# Tuning a minibinder against a Morchella A/B barrel protein

The starting design is a 65-residue minibinder that lays its first and third helices against a stress-response A/B barrel domain-containing protein from Morchella, or possibly one domain of it. All structures and outcomes here are model predictions, untested by experiment.

Target: MTITHIVMLKYPEGTSEATIKQTLDDAIALKSTCLHPKTGKPYMLSVKAGRDNSPEGIQNGFTHLFVMEFENAEDRDYYVAKDPVHQVYVKMLGALPIGAVMVMDFEGGCY

Starting binder: QNFFEEEFTKAQIYRWIKGLIEVIEESGMSKEEKEELIKEFKNEKFDFKRLLKVIRKIPKALRKQ

On the binder's first helix, W16 nestles among the target's D26, L30, V85, V88, Y89 and M92, while L20 and V23 lie against target V88. Binder R15 and E26 form salt bridges with target D26 and K91, respectively. The third helix runs past the target's S32, its loop residues L35, P37 and G40, and on to P84 and V85. Binder F8, in a loop, rests on target A29 and S32.

Each candidate is made from the current lead, the best design so far, and compared with it.

## R to W at position 15, L to I at position 52

Following these mutations, the complex is predicted to be much less stable. In the lead, binder R15 hydrogen-bonds to target Q22 and pairs with D26, while binder L52 touches target L35. Tryptophan cannot form the salt bridge, and isoleucine reshapes the nonpolar contact. The candidate has no reliable placement, and either change could be responsible.

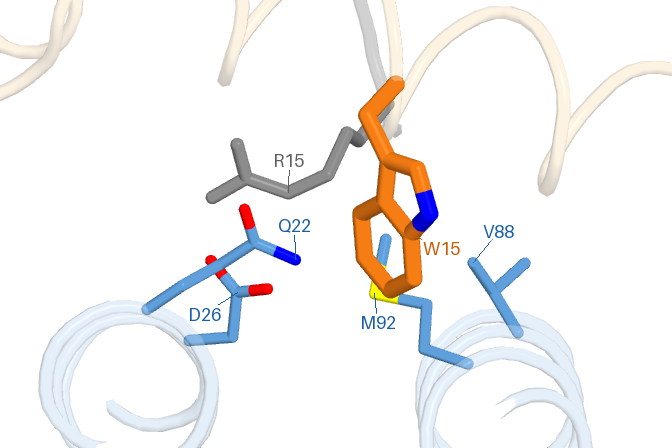
R to W at position 15, overlaid on the lead's pose near target Q22, D26, V88 and M92, with the old side chain gray, the new one orange and target residues blue. Dashes in these pictures mark polar contacts in a single prediction; the text counts only contacts that most of the models share.

## F to Y at position 8, R to K at position 15

Computationally, this candidate binds unfavorably compared with the current lead. It also sits differently. Binder F8 lay on target A29 and S32, but Y8 hydrogen-bonds to the backbone of K82 and touches P84. Binder K15 keeps its charge yet leaves target Q22 and D26 for the backbone of P37. New hydrogen bonds need not mean a better interface.

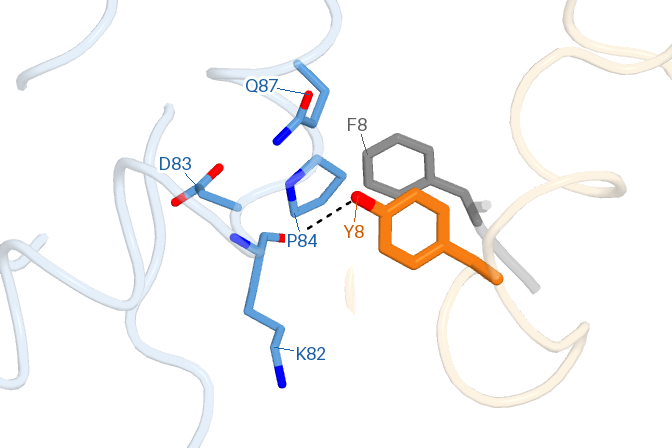
F to Y at position 8 near target K82, D83, P84 and Q87, with the old binder overlaid on the new pose.

## W to R at position 16, L to F at position 20

R16 and F20 likely make a far poorer binder than the current lead. No dependable pose emerges. Arginine would bring a charge into the largely nonpolar pocket that binder W16 fills, a plausible cost, although the bulkier F20 might also crowd target V88.

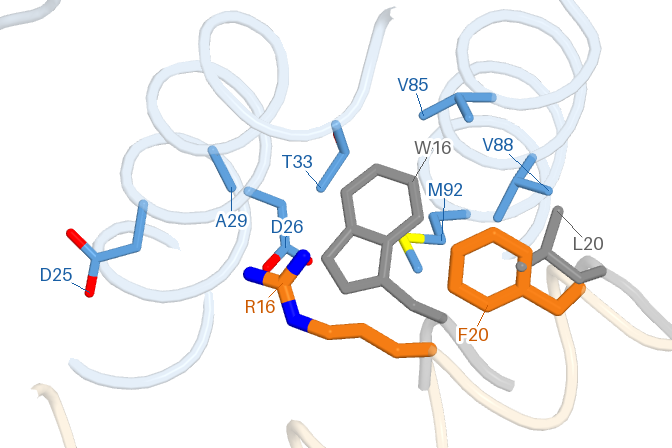
W to R at position 16 and L to F at position 20, overlaid on the lead's pose near target D26, V85, V88 and M92.

## Q to K at position 12, L to I at position 20

In this variant, the binder's predicted hold on the target is weaker. Binder Q12 only grazes target D25 and D26, so lysine looks like a sensible partner for those acids. Isoleucine keeps position 20 nonpolar beside target V88, but branches nearer the backbone. The pose becomes uncertain, and the contacts do not explain why.

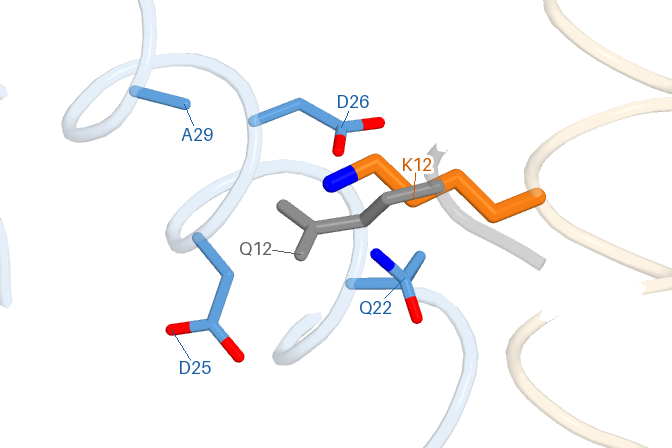
Q to K at position 12 near target Q22, D25, D26 and A29.

## E to R at position 22, R to P at position 56

Following these mutations, the modelled complex is far less stable. Its geometry is unresolved. Binder E22 lay against target K91, where arginine would bring like charges together. Binder R56 touched target L35 and hydrogen-bonded to the backbone of G40. Proline cannot donate that bond and may also distort the third helix.

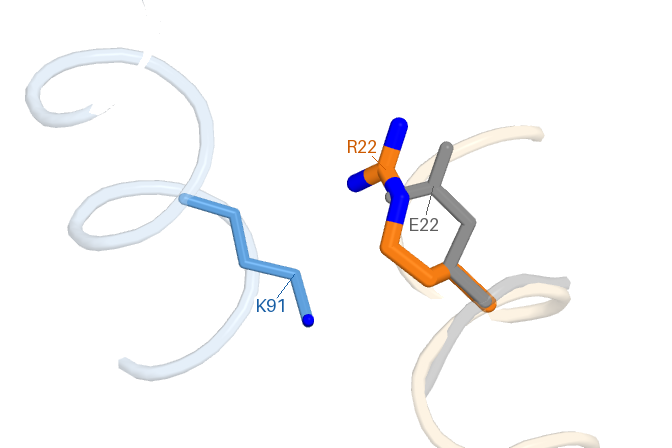
E to R at position 22, overlaid on the lead's pose beside target K91.

## R to G at position 15, E to Y at position 22

Computationally, the binder carrying G15 and Y22 compares unfavorably with the current lead. It finds no convincing position. Glycine removes the side chain that engaged target Q22 and D26 and tends to loosen helices, while tyrosine removes a negative charge beside target K91. Both could contribute.

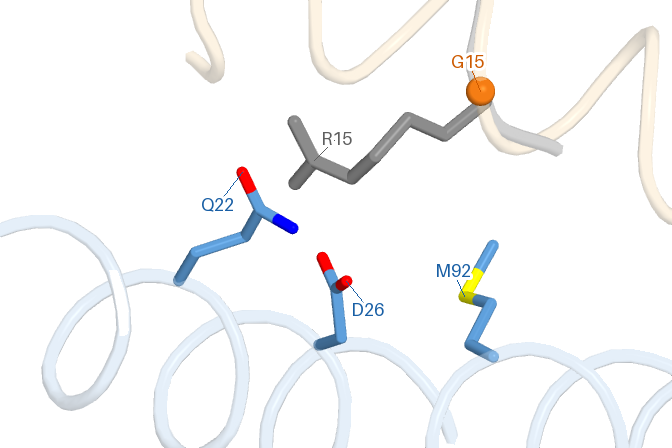
R to G at position 15, overlaid on the lead's pose near target Q22, D26 and M92.

## R to K at position 15, R to M at position 63

K15 with M63 is likely a much poorer binder than the current lead. Its placement is unreliable. Binder R63 only brushed target P37, so suspicion falls more on position 15, where lysine lacks arginine's reach and broad hydrogen-bonding group for target Q22 and D26. This remains an inference, since lysine is never tested alone.

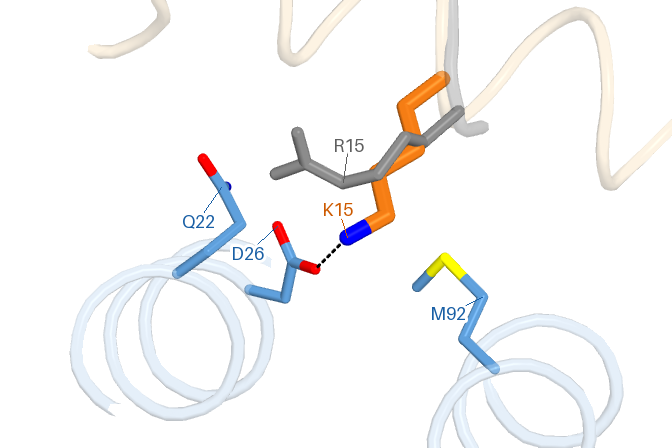
R to K at position 15 near target Q22, D26 and M92.

## E to P at position 26

In the P26 variant, the binder's hold is expected to be much weaker. No trustworthy pose remains. Proline cannot replace binder E26's salt bridge with target K91, and it interrupts helical backbone hydrogen bonding, so both charge and shape may suffer.

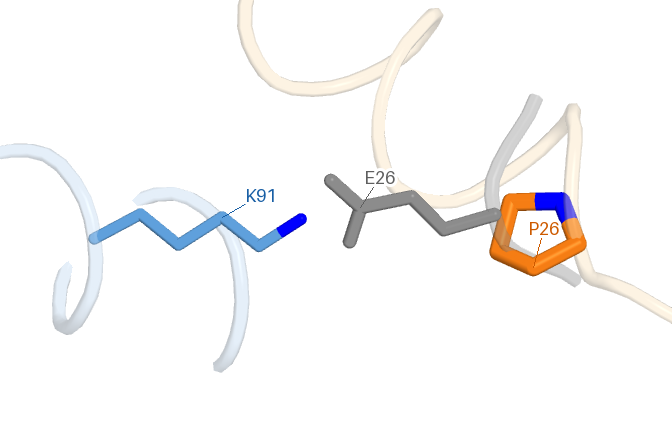
E to P at binder position 26 beside target K91.

## L to R at position 20, E to K at position 22

Following these mutations, the computed complex is far less stable. The binder has no clear resting place. Arginine puts a charge where binder L20 covered the nonpolar target V88, and lysine swaps the acid beside target K91 for a like charge. Neither seems suited to its neighbor.

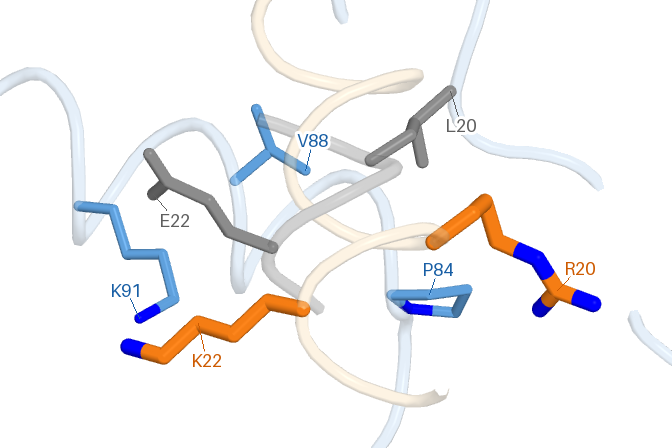
L to R at position 20 and E to K at position 22, overlaid on the lead's pose near target P84, V88 and K91.

## E to N at position 26, I to L at position 58

Computationally, this candidate binds far less favorably than the current lead. Its pose is in doubt. Neutral asparagine gives up the salt bridge to target K91, while leucine alters the shape that binder I58 presented to target P84. The lost charge is the more obvious suspect, but the effects are not separated.

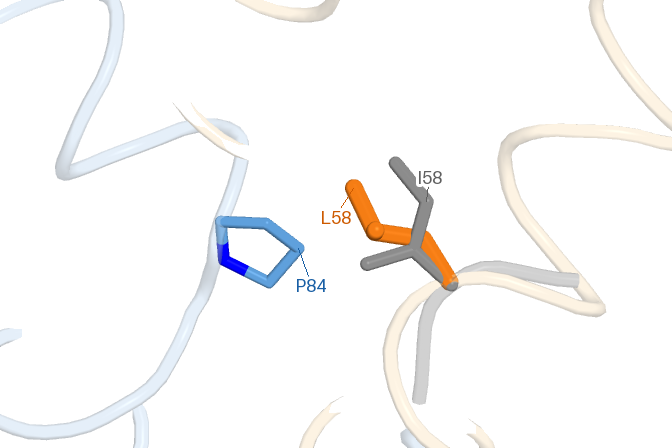
I to L at position 58, overlaid on the lead's pose beside target P84.

## R to M at position 15, E to R at position 22

M15 and R22 likely give a far poorer binder than the current lead. It cannot be placed with confidence. Methionine is long and flexible like arginine but offers no charge to target D26, and binder R22 may be repelled by target K91.

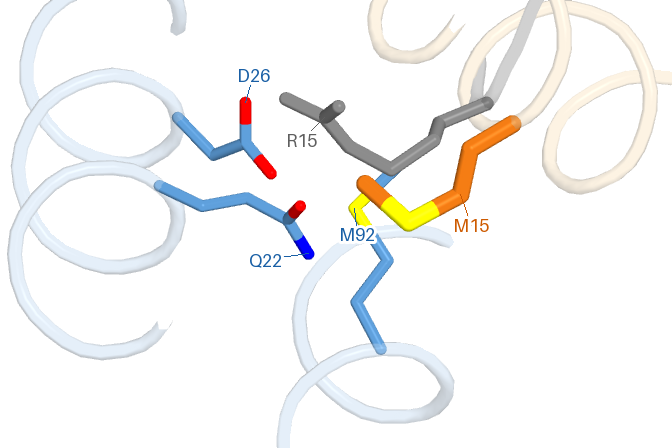
R to M at position 15, overlaid on the lead's pose near target Q22, D26 and M92.

## F to Y at position 8, R to Q at position 15

In this variant, the predicted hold on the target is weaker. The pose shifts, with binder Y8 again reaching the backbone of target K82 and lying against P84, while binder Q15 makes no lasting contact. Both tyrosine candidates move this way, but both also lack R15's link to target D26, so the new hydroxyl may not be the cause.

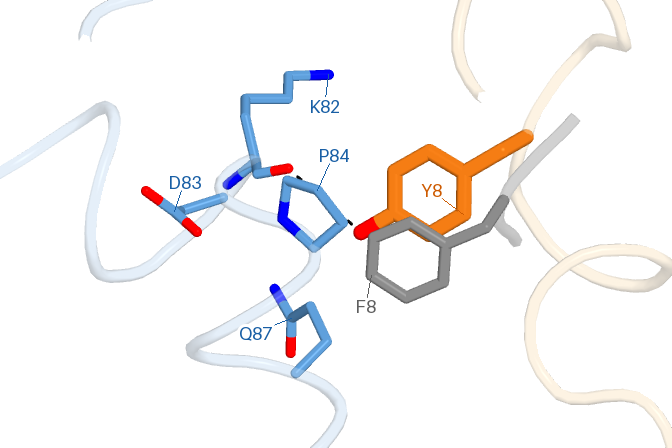
F to Y at position 8 near target K82, D83, P84 and Q87, with the old binder overlaid on the new pose.

## F to E at position 8, E to R at position 22

Following these mutations, the complex is expected to be much less stable. No firm pose is found. Glutamate replaces a nonpolar ring on target A29 with a charge near the acidic target D25, and binder R22 again sets a positive charge by target K91.

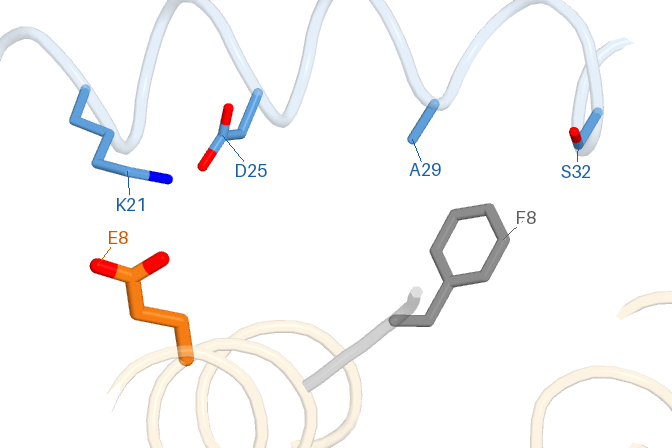
F to E at position 8, overlaid on the lead's pose near target K21, D25, A29 and S32.

## E to R at position 26

Computationally, the binder carrying R26 binds less favorably than the current lead. Its placement is uncertain. This lone mutation turns the salt-bridge partner of target K91 into a like charge. Together with the proline and asparagine results, it suggests that this position needs an acid.

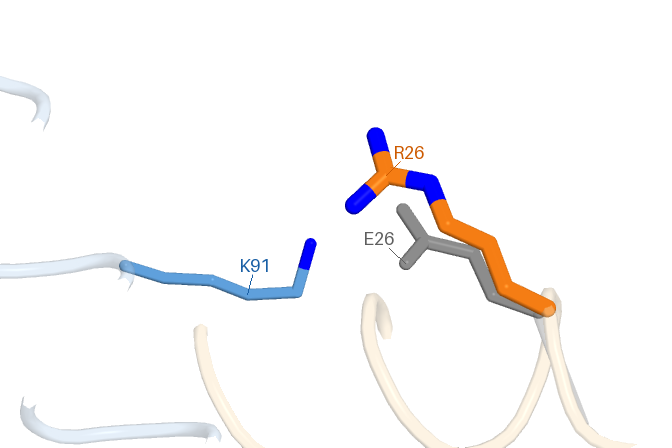
E to R at binder position 26, overlaid on the lead's pose beside target K91.

## F to M at position 8

M8 likely makes a better binder than the current lead. Binder F8 rested on target A29 and S32, whereas methionine only skims T33. Elsewhere, binder L52 gains contact with target T33. A slimmer, flexible side chain may let the third helix settle more snugly. This candidate becomes the lead.

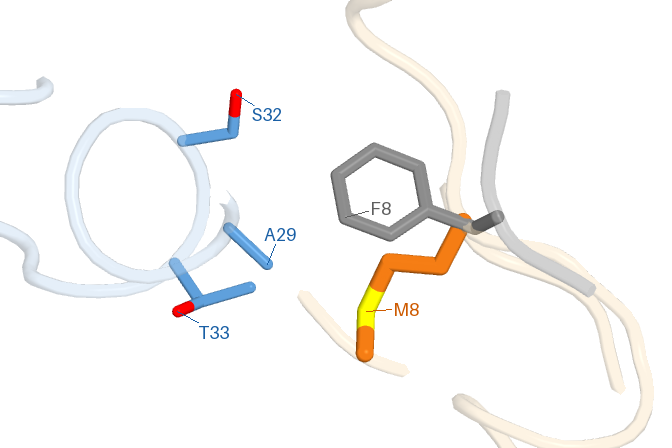
F to M at position 8 near target A29, S32 and T33.

## E to Y at position 6, P to N at position 59

In this variant, the binder's modelled hold is stronger. Binder E6 scarcely reached target S32, but Y6 spreads across D25, I28 and A29. Binder P59 lay on target P37, whereas N59 hydrogen-bonds to the backbone of L35 and touches P84. Binder L62 and R63 now meet target P84 and P37, respectively, while binder V23 loses target Q87.

An aromatic ring covering a helix surface and an amide satisfying a loop backbone are both plausible gains, though neither is isolated. Both mutations join M8 in the lead.

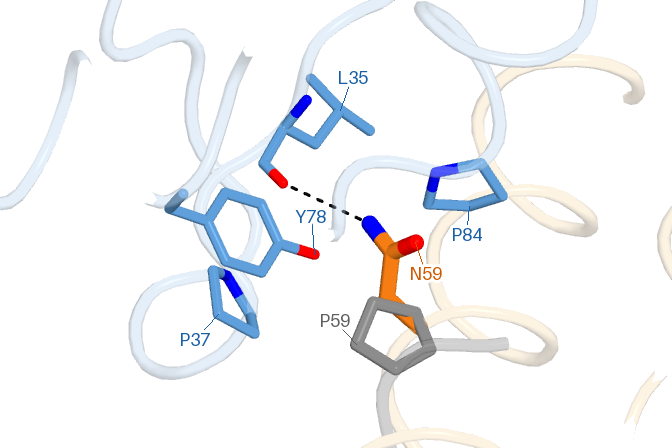
P to N at position 59 near target L35, P37, Y78 and P84.

## E to D at position 26, R to G at position 63

Following these mutations, the predicted complex is about equally stable. Binder D26 keeps the salt bridge to target K91, so a shorter acid appears to serve. Binder G63 gives up arginine's contact with target P37 but also removes a positive charge near target K38, and these effects may cancel. Neither mutation is carried forward.

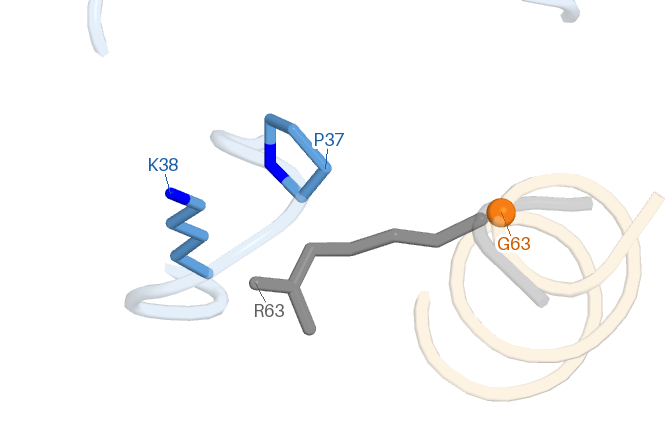
R to G at position 63 near target P37 and K38.

## W to F at position 16, L to F at position 51

Computationally, the binder carrying F16 and F51 binds favorably compared with the current lead. Binder F16 keeps tryptophan's contacts with target L30, V85, V88, Y89 and M92 and also touches D26. Binder L51 had no consistent partner, but F51 reaches target T33. Binder L20 gains target V85, while binder V23 loses P84.

The smaller ring at 16 may seat better, and the larger side chain at 51 may fill a gap. The credit cannot be divided, and both are kept.

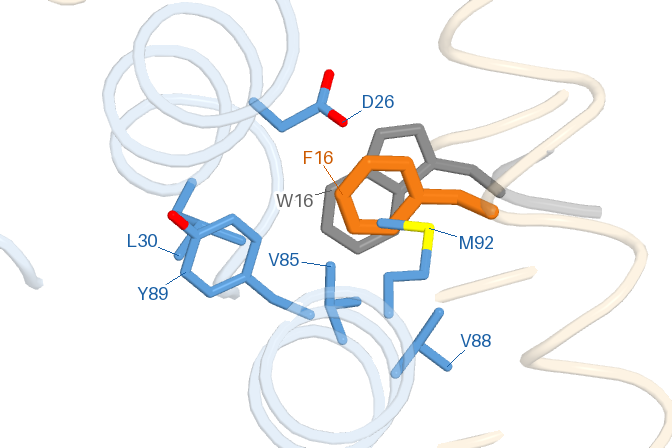
W to F at position 16 among target D26, L30, V85, V88, Y89 and M92.

## The resulting design

The best design carries Y6, M8, F16, F51 and N59. It is predicted to bind far better than the starting design, with a confidently modelled interface.

Final binder: QNFFEYEMTKAQIYRFIKGLIEVIEESGMSKEEKEELIKEFKNEKFDFKRFLKVIRKINKALRKQ

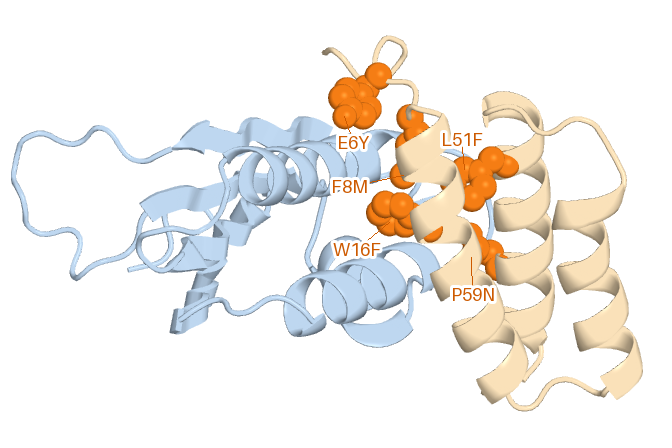
The whole final complex, with the target pale blue, the binder pale orange and side chains that differ from the start as orange spheres.

## What this target wants from a binder

The predictions favor a nonpolar core with matched charges at its edges. At binder position 16, an aromatic ring fills the pocket lined by target L30, V85, V88, Y89 and M92, with leucine at 20 covering P84, V85 and V88. Binder F48, F51, L52 and I55 form a nonpolar face around target T33 and neighboring S32 and L35. Methionine is favored over phenylalanine at 8, and binder Y6 covers target I28 and A29.

At the edges, the predictions favor arginine at 15 for target D26, which also hydrogen-bonds to binder Q12, and an acid at binder position 26 for target K91. Every replacement of R15 fares worse, though always alongside another mutation. Binder R56 and N59 hydrogen-bond to the target backbone at G40 and L35, while binder I58 and L62 cover target P84.

The predictions argue against positive charges facing target K91, charged side chains at binder positions 8, 16 and 20, and proline at 26 or 56. Much of that evidence comes from paired mutations, and the clearest warning from single ones is against losing the acid that meets target K91.